The binder covers a patch of a bacterial ferredoxin family protein made mostly of loops and short helices, where cysteine-bearing segments lie beside a phenylalanine, a proline and several acidic side chains.

The target's sequence is: MSGGYYMGIPRERIPWAPTVRQEVCSGCQSCVETCPNDVLAFDEQKSHAIVVKPLVCVVLCDKCAQFCPEDAIIFPDRIEFRKQLLQLARDSRQTPSPA

The starting design, a helical minibinder of 94 residues, is: MERIRRRHQAAIDRIVESEDGEKALRKVHRMVFMDIMMASEMRLRREIRQAVKGMGRKYKALVEAAKSKDETRALLKEMSNSMIDAAEAVIAAN

Predicted structure:
């Protein structure tokens, strides 16, 4: 797993992950079944989806939102996110990792 | 879609017998939605998702008010058929 970087940016600095609108979620778990990277899980006690591994979400992937029948899953706006990525890439060039 | 309808009718009977109303709803909603999405052309999936949007929330309120397993079973079969009908309408329009 050489992943820890995307476009030269440490993955933990990249704000791409789903957000679950818990009040809208019906608890069907389609999103959990859909994601191949186990980003989401079902919280049995609260009866809705939760994000458990946001850092393994593939950057710019929104498949789980496409398979949510209630529109409970939100991702950042792609246009604004791309602007953020470009800024992060510039900042990473100015402050390279010490390792 | 007709094979999906037939499978769903049998599956709903089993799910209602083995699960309480809320769990039965969640399982049926997931089963029906995922079957519809997997059977649909990728180019139509966004429109189909929009056509079936809110079915889980609508039927959650109805199942919470249901007074028997027979009523729950009927509601879940209604939801399944409504979701498949909505998906078929999208397919027919495209």
């Amino acid at each position: 797993m050489s992943g820890g970087y995307y476009m030269g940016i440490p993955r933990e600095r990249i704000p791409w992950a789903p957000t679950v609108r818990q009040e809208v979620c019906s608890g069907c778990q389609s999103c959990v079944e859909t994601c191949p990277n186990d980003v989401l899980a079902f919280d049995e006690q609260k009866s809705h989806a939760i994000v458990v591994k946001p850092l393994v979400c593939v950057v710019l992937c929104d498949k789980c939102a496409q398979f949510c029948p209630e529109d409970a899953i939100i991702f950042p706006d792609r246009i604004e996110f791309r602007k953020q990525l470009l800024q992060l890439a510039r900042d990473s060039r100015q402050t390279p990792s010490p390792a | 879609m007709e094979r999906i309808r037939r499978r769903h009718q049998a599956a709903i009977d089993r799910i209602v017998e083995s699960e309480d109303g809320e769990k039965a709803l969640r399982k049926v909603h997931r089963m029906v939605f995922m079957d519809i999405m997997m059977a649909s052309e990728m180019r139509l999936r966004r429109e189909i998702r929009q056509a079936v949007k809110g079915m889980g929330r609508k039927y959650k309120a109805l199942v919470e008010a249901a007074k028997s397993k027979d009523e729950t079973r009927a509601l879940l079969k209604e939801m399944s058929n409504s979701m498949i009908d909505a998906a078929e309408a999208v397919i027919a329009a495209n």

Every structure and binding outcome here is computed, not measured. The binder's helix 2 lays Arg26, His29 and Arg30 along the target loop around Cys28, and gathers Phe33, Met34, Met37 and Met38 around target Phe67. Further along the binder, Arg49 and Lys53 pair with target Asp71, and Arg57 with target Glu70. All edits are made to the binder, always on the best design so far, called the reference.

Would a design with Phe33→Ile, Arg45→Tyr and Lys53→Tyr be preferred over the reference for engaging the target? No, the reference is predicted to bind far better. In the reference, Phe33 rests on target Phe67, Cys68 and Pro69, Arg45 of helix 3 grazes Phe67, and the loop residue Lys53 pairs with target Asp71. The edited binder cannot be placed reliably, so blaming the lost ring or charge pair is an inference.

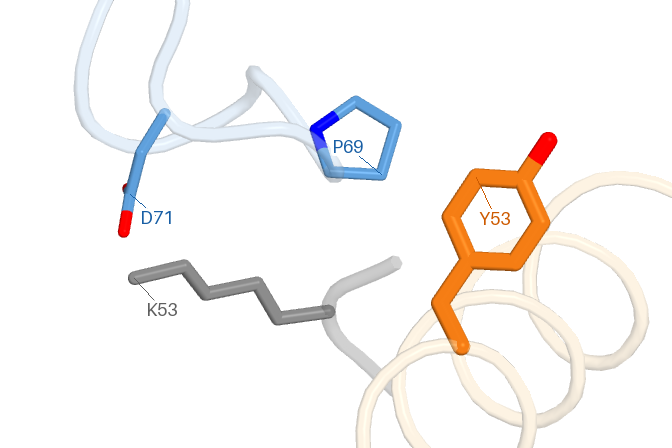
Lys53→Tyr is overlaid on the reference pose, with the old side chain grey, the new one orange, and target Pro69 and Asp71 blue. The close-ups each come from a single predicted structure, whose polar contacts are dashed; the text goes by what most predictions agree on, which may be fewer bonds.

Is complex formation favoured or disfavoured by Phe33→Trp, Met38→Gln and Arg57→Gly? Strongly disfavoured, by prediction, and no dependable structure emerges. Tryptophan may crowd target Phe67, while glutamine puts a polar amide where methionine touches that ring. Glycine removes the helix 4 side chain that reaches target Val24 and Glu70. Any of these could contribute.

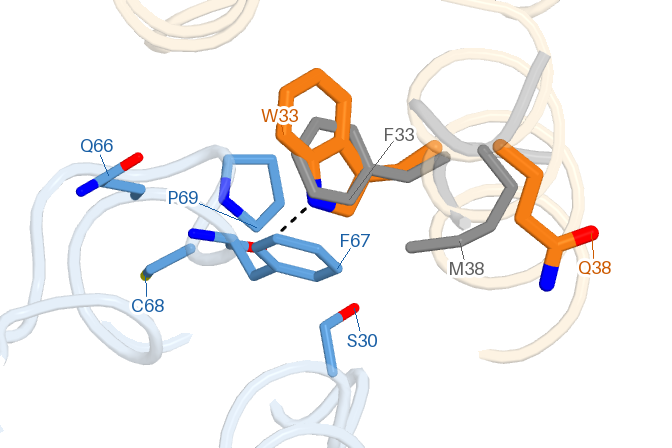
Phe33→Trp and Met38→Gln appear with target Phe67, Cys68 and Pro69.

Do Arg30→Met and Arg45→Lys affect how the binder binds? They seem to: predicted binding weakens. The reference's Arg30 donates a hydrogen bond to the backbone of target Cys28 and forms a salt bridge with target Glu33. Methionine can do neither, which looks costlier than the mild swap at position 45, although the edits are not separated and the new pose is uncertain.

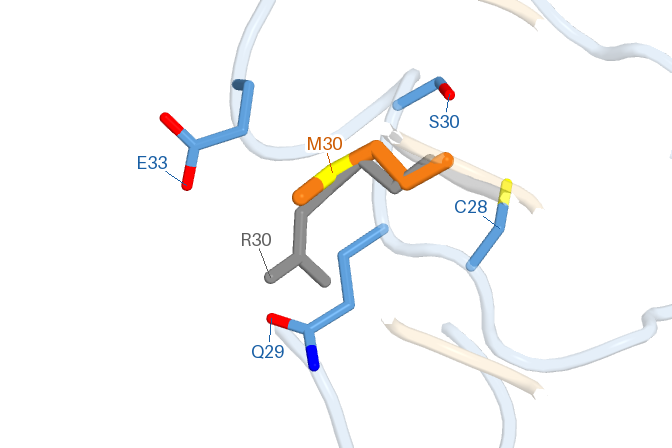
Arg30→Met is drawn beside target Cys28, Gln29 and Glu33.

Which tag fits Ser18→Glu, Arg49→Lys and Glu64→Ala: better, worse or tie? A predicted tie, so the reference stays. Binder positions 18 and 64 make no lasting contact. In helix 3, Lys49 keeps the salt bridge to target Asp71 while its hydrogen bond moves from the backbone of target Gln66 to that of Ala65. The binder's Arg26 and His29 shed some contacts, with no evident net cost.

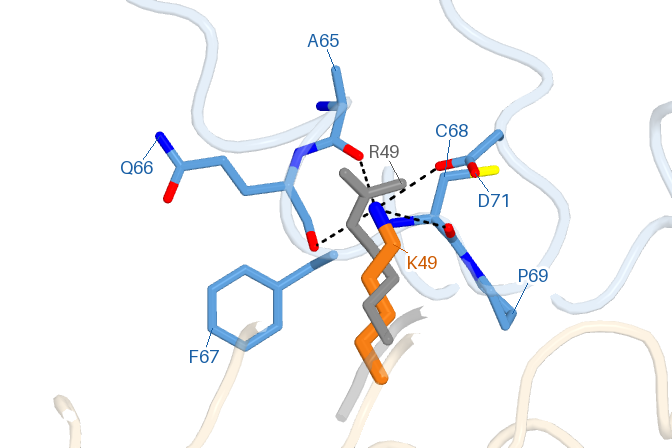
Arg49→Lys is shown with target Ala65, Gln66 and Asp71.

Are His29→Arg, Arg30→Gln and Phe33→Asn good or bad for binding? Bad, by prediction. In the reference, His29 hydrogen-bonds to target Ser26 and touches Cys28, Pro69 and Glu70, spanning two target loops. Arginine may fit there poorly, glutamine cannot replace Arg30's salt bridge, and asparagine lacks Phe33's broad nonpolar face. Without a trustworthy pose, these remain possibilities.

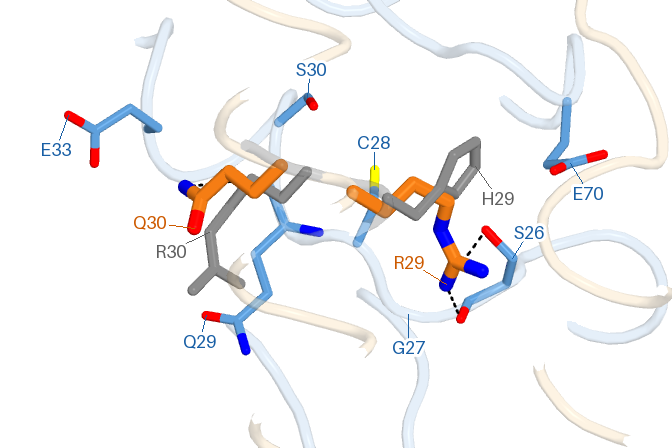
Arg30→Gln and His29→Arg appear among target Ser26, Cys28, Glu33 and Glu70.

Would Phe33→Ser with Lys53→Leu be preferred over the reference? No, the reference is expected to bind far better. The new contacts are unresolved, but serine is too small to cover target Phe67, Cys68 and Pro69 as phenylalanine does, and leucine offers target Asp71 no charge. The design probably gives up packing and electrostatic attraction together.

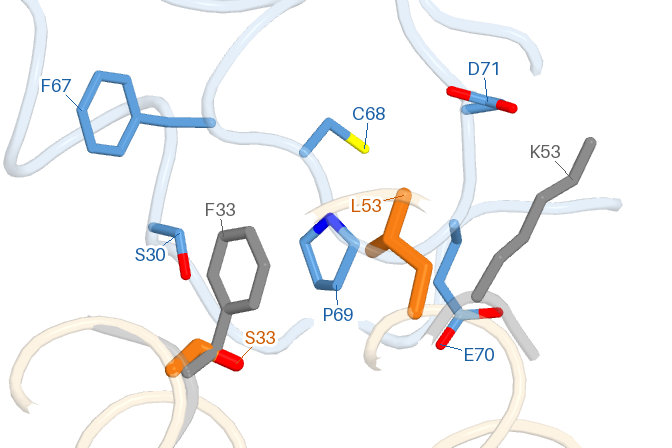
Phe33→Ser and Lys53→Leu are overlaid on the reference pose near target Phe67, Pro69 and Asp71.

Do Gly54→Met and Met55→Gln favour or disfavour the complex? They are predicted to disfavour it heavily. Both original residues, where a loop enters helix 4, only brush the target around Glu70, so contacts do not explain the result, and the design has no clear pose. Glycine may permit a turn or a close approach that larger residues hinder.

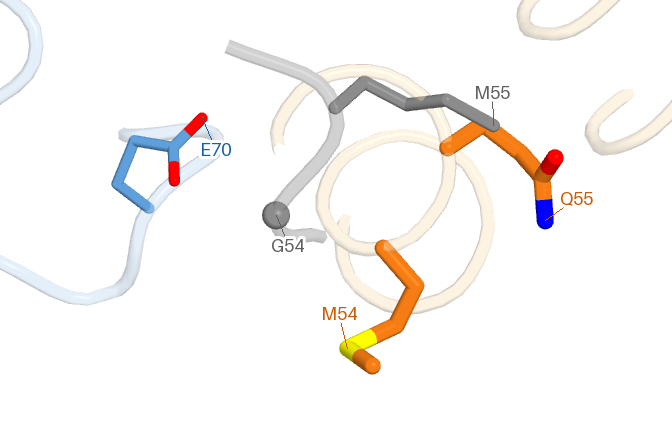
Gly54→Met and Met55→Gln are overlaid on the reference pose beside target Glu70.

Does binding change with Met37→Tyr, Arg49→Glu and Gly54→Phe? It seems to: modelled binding weakens greatly, leaving no credible placement. Glutamate puts a negative charge where arginine pairs with target Asp71, so repulsion is plausible. Tyrosine also replaces a flexible chain against target Phe67 with a rigid ring, and phenylalanine adds bulk to the binder's loop.

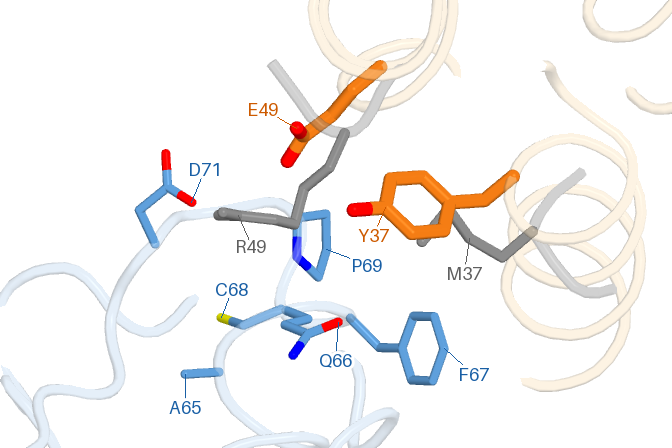
Arg49→Glu and Met37→Tyr are drawn with target Gln66, Phe67 and Asp71.

Is a design with Ala10→Lys and Glu22→Leu better, worse or tied? Tied in the predictions, and it is not kept. Position 10 in helix 1 has no steady partner before or after, and Leu22 in helix 2 gives up only a glancing touch on target Ser47. Binder Arg26 gains a hydrogen bond to that serine, without a clear overall benefit.

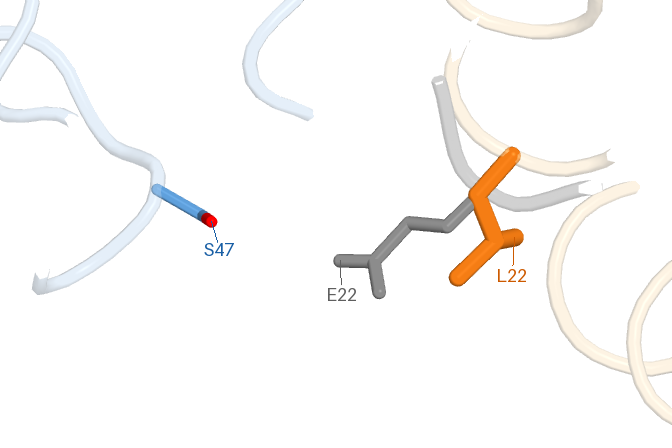
Glu22→Leu is shown near target Ser47.

Is the combination of Phe33→Tyr, Arg45→Lys and Arg49→Lys good or bad for binding? Bad, as computed, with the pose left in doubt. Lys49 has already appeared in a tie, so suspicion falls on the other edits. Tyrosine's hydroxyl may be awkward to bury against target Phe67, Cys68 and Pro69, though a cost from binder Lys45 cannot be excluded.

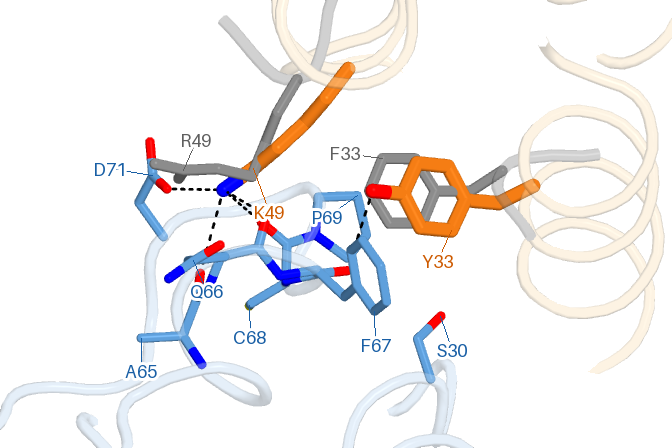
Arg49→Lys and Phe33→Tyr appear with target Ala65, Phe67, Pro69 and Asp71.

Would Arg30→Lys, Gly54→Val and Arg57→Ile engage the target better than the reference does? No, the reference has the better predicted binding. Lysine keeps the charge but lacks arginine's forked head, which may be needed to reach both target Cys28 and Glu33. Valine restricts the loop, and isoleucine cannot pair with target Glu70. No firm structure is available to distinguish these effects.

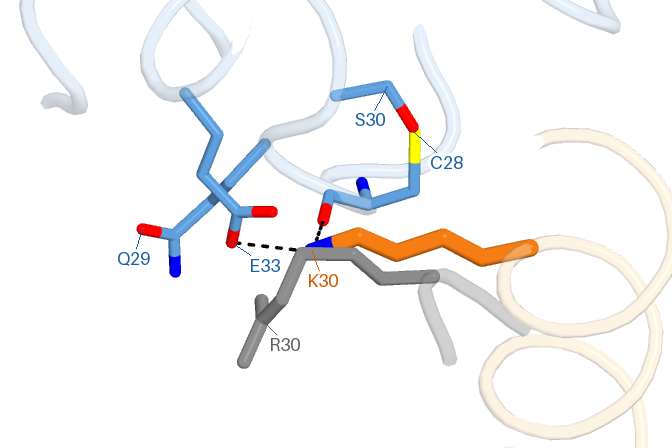
Arg30→Lys is drawn beside target Cys28, Gln29 and Glu33.

Is complex formation favoured or disfavoured by Glu22→Leu, Leu25→Phe and Arg49→Lys? Favoured, by prediction, and this design becomes the reference. In helix 2, Phe25 settles against target Ser26, where leucine makes no lasting contact. Leu22 stays clear of the target, and Lys49 again bonds to target Ala65 and Asp71. Since those two edits have each appeared in ties, the new ring is the likeliest contributor, though it is not tested alone.

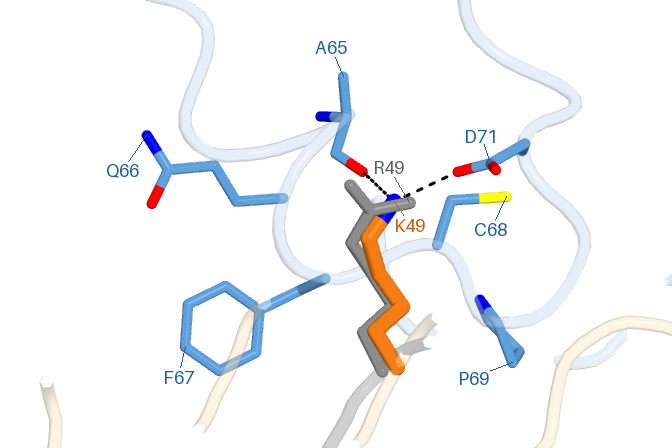
Arg49→Lys is shown with target Ala65, Gln66 and Asp71.

Do Met55→Leu and Arg57→Leu make a difference to binding? They seem to: predicted binding improves, and both pass into the reference. Position 55 still only skims target Glu70. Leu57 gives up the salt bridge to that glutamate but stays against target Val24, while binder Arg30 regains packing on target Glu33. A nonpolar partner may suit the valine well enough to outweigh a charge pair.

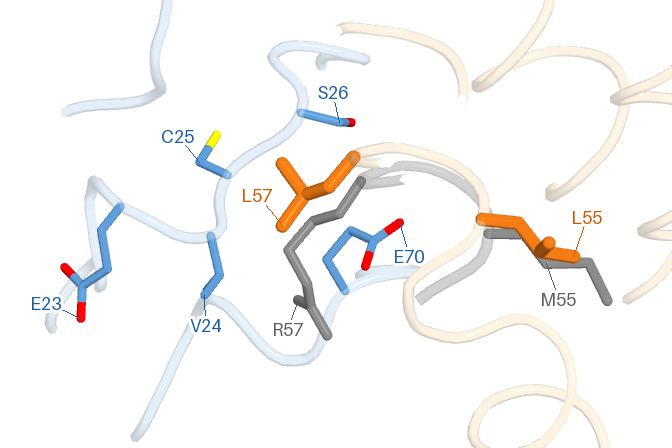
Arg57→Leu and Met55→Leu appear with target Val24 and Glu70.

Better, worse or tie: where do Val52→Thr, Leu55→Ile and Leu57→Arg fall? Worse, as modelled. At the end of helix 3, Thr52 loses valine's faint contact with target Pro69 and Glu70, while Ile55 stays marginal. Arg57 lies against target Val24 and Glu70 without a salt bridge. The result fits a preference for leucine at 57, but the two β-branched replacements could also strain their helices.

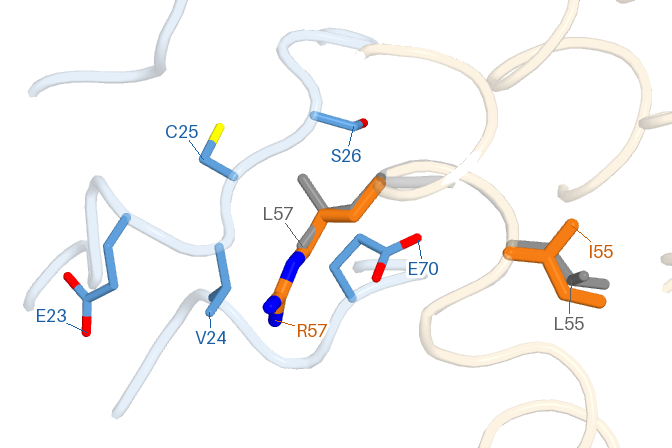
Leu57→Arg and Leu55→Ile appear with target Val24 and Glu70.

Are Arg26→Gln, Lys49→Met and Lys53→Met good or bad for binding? Very bad, by prediction. Gln26 still touches target Gly27 but loses target Phe42 and Ser47. Both methionines lie against target Asp71, yet their salt bridges are gone, as are the hydrogen bonds from binder Lys49 to target Ala65 and from binder Gln50 to that aspartate. Packing alone seems a poor substitute for charge beside a carboxylate.

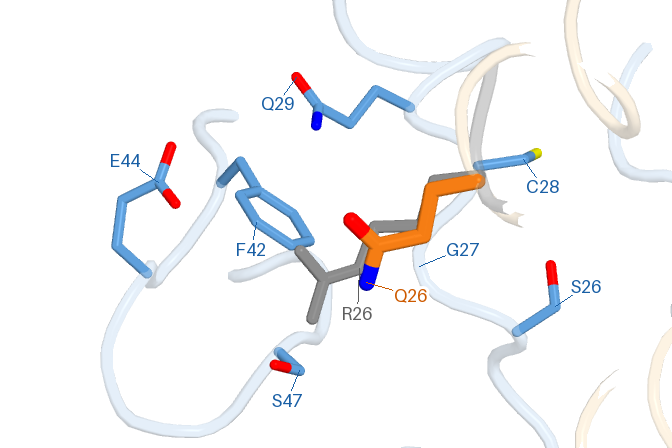
Arg26→Gln is drawn with target Gly27, Phe42, Glu44 and Ser47.

Would a design carrying Phe33→Leu, Lys49→Leu and Lys60→Arg be preferred over the reference? No, it is predicted to bind far worse and finds no settled pose. The leucines remove the aromatic ring beside target Phe67 and a positive charge beside target Asp71. Those losses probably matter more than the exchange at position 60 in helix 4, which scarcely reaches the target.

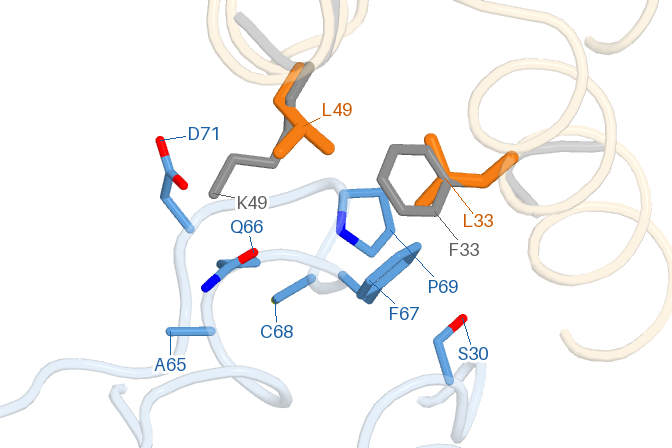
Lys49→Leu and Phe33→Leu are overlaid on the reference pose near target Phe67, Pro69 and Asp71.

Do His8→Asn, Lys23→Arg and Ser80→Asp favour or disfavour the complex? They are predicted to favour it, and all three join the reference. In helix 2, Arg23 forms a salt bridge with target Glu44, which lysine hardly reaches, and binder Arg26 now pairs with the same glutamate. Binder positions 8 and 80 lie outside the interface, so these bridges are the simplest explanation, though indirect effects remain possible.

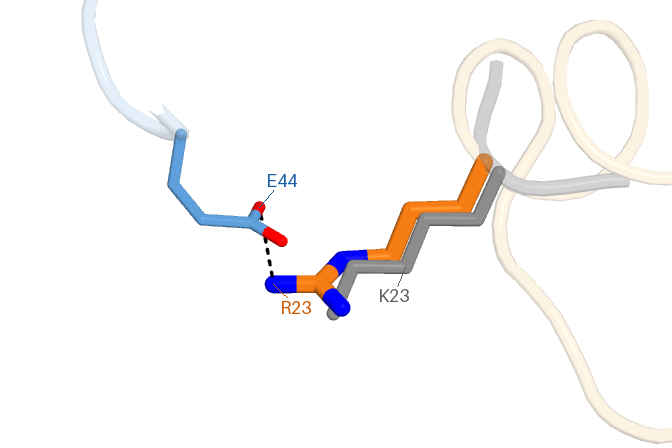
Lys23→Arg is shown beside target Glu44.

Is binding affected by Ser18→Glu, Arg23→Lys and Leu57→Arg? It appears so: computed binding falls sharply. Lys23 loses the bridge to target Glu44, and Glu18 has no steady partner. Arg57 stays on target Val24 and trades a backbone hydrogen bond to target Glu70 for a salt bridge. This supports arginine at 23 and leucine at 57 without showing how the loss is shared.

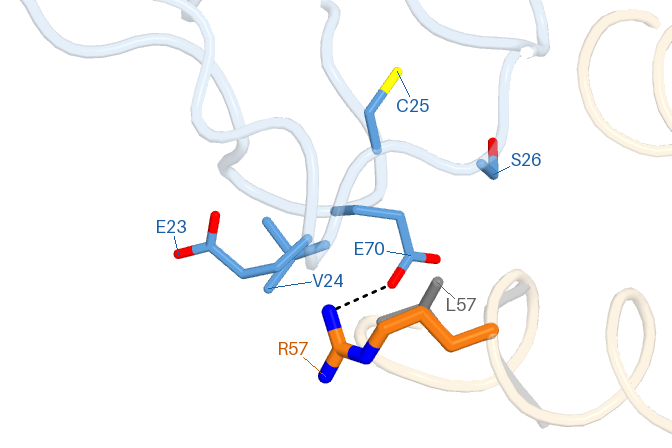
Leu57→Arg is drawn with target Val24 and Glu70.

Good or bad for binding: Phe25→Asp, Lys53→Tyr and Lys60→Glu? Very bad, the predictions say, and the design cannot be positioned with confidence. It removes the ring lying on target Ser26 and a salt bridge to target Asp71. All three edits also shift the binder's charge in the negative direction, which is likely unwelcome at an acidic surface.

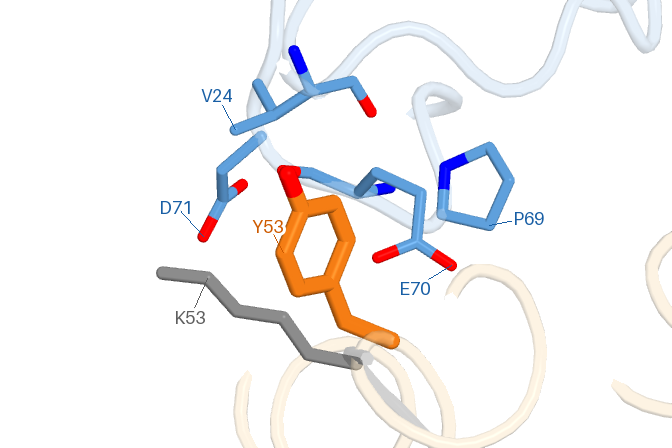
Lys53→Tyr is overlaid on the reference pose near target Pro69, Glu70 and Asp71.

The best design overall carries His8→Asn, Glu22→Leu, Lys23→Arg, Leu25→Phe, Arg49→Lys, Met55→Leu, Arg57→Leu and Ser80→Asp. It is predicted to bind far better than the starting design, through a confidently modelled interface.

Its sequence is: MERIRRRNQAAIDRIVESEDGLRAFRKVHRMVFMDIMMASEMRLRREIKQAVKGLGLKYKALVEAAKSKDETRALLKEMDNSMIDAAEAVIAAN

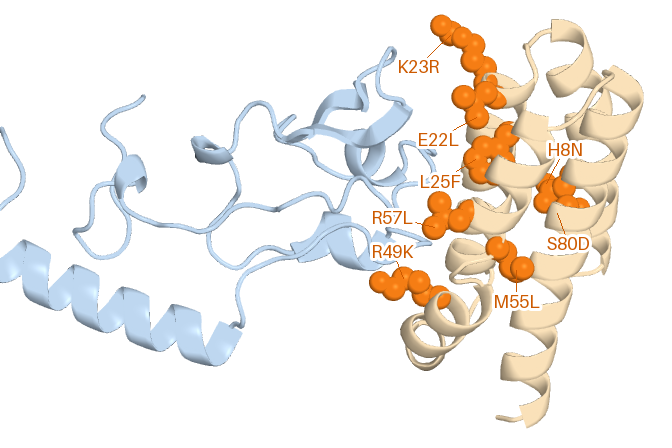
The final complex shows the target in pale blue and the binder in pale orange, with side chains that differ from the start as orange spheres.

For this target, the predictions favour a nonpolar centre bordered by positive charges. At the centre, binder Phe33 covers target Phe67, Cys68 and Pro69, with binder Met34, Met37 and Met38 around the target's ring. Every design that replaces Phe33 fares worse, even with another aromatic residue, although each carries other edits too. Binder His29 links the two target loops, and the favoured designs add Phe25 against target Ser26 and Leu57 against target Val24.

Around that centre, the preferred binder offers Arg23 and Arg26 to target Glu44, Arg30 to target Glu33 and the Cys28 backbone, and Lys53 plus lysine or arginine at 49 to target Asp71. Target Glu70 is the exception, held by backbone hydrogen bonds from binder Gly54, Gly56 and Leu57, with no apparent need for a salt bridge. The predictions argue against enlarging Gly54, disturbing the packing around target Phe67, or putting neutral or acidic side chains in place of the charges that face target Glu33, Glu44 and Asp71.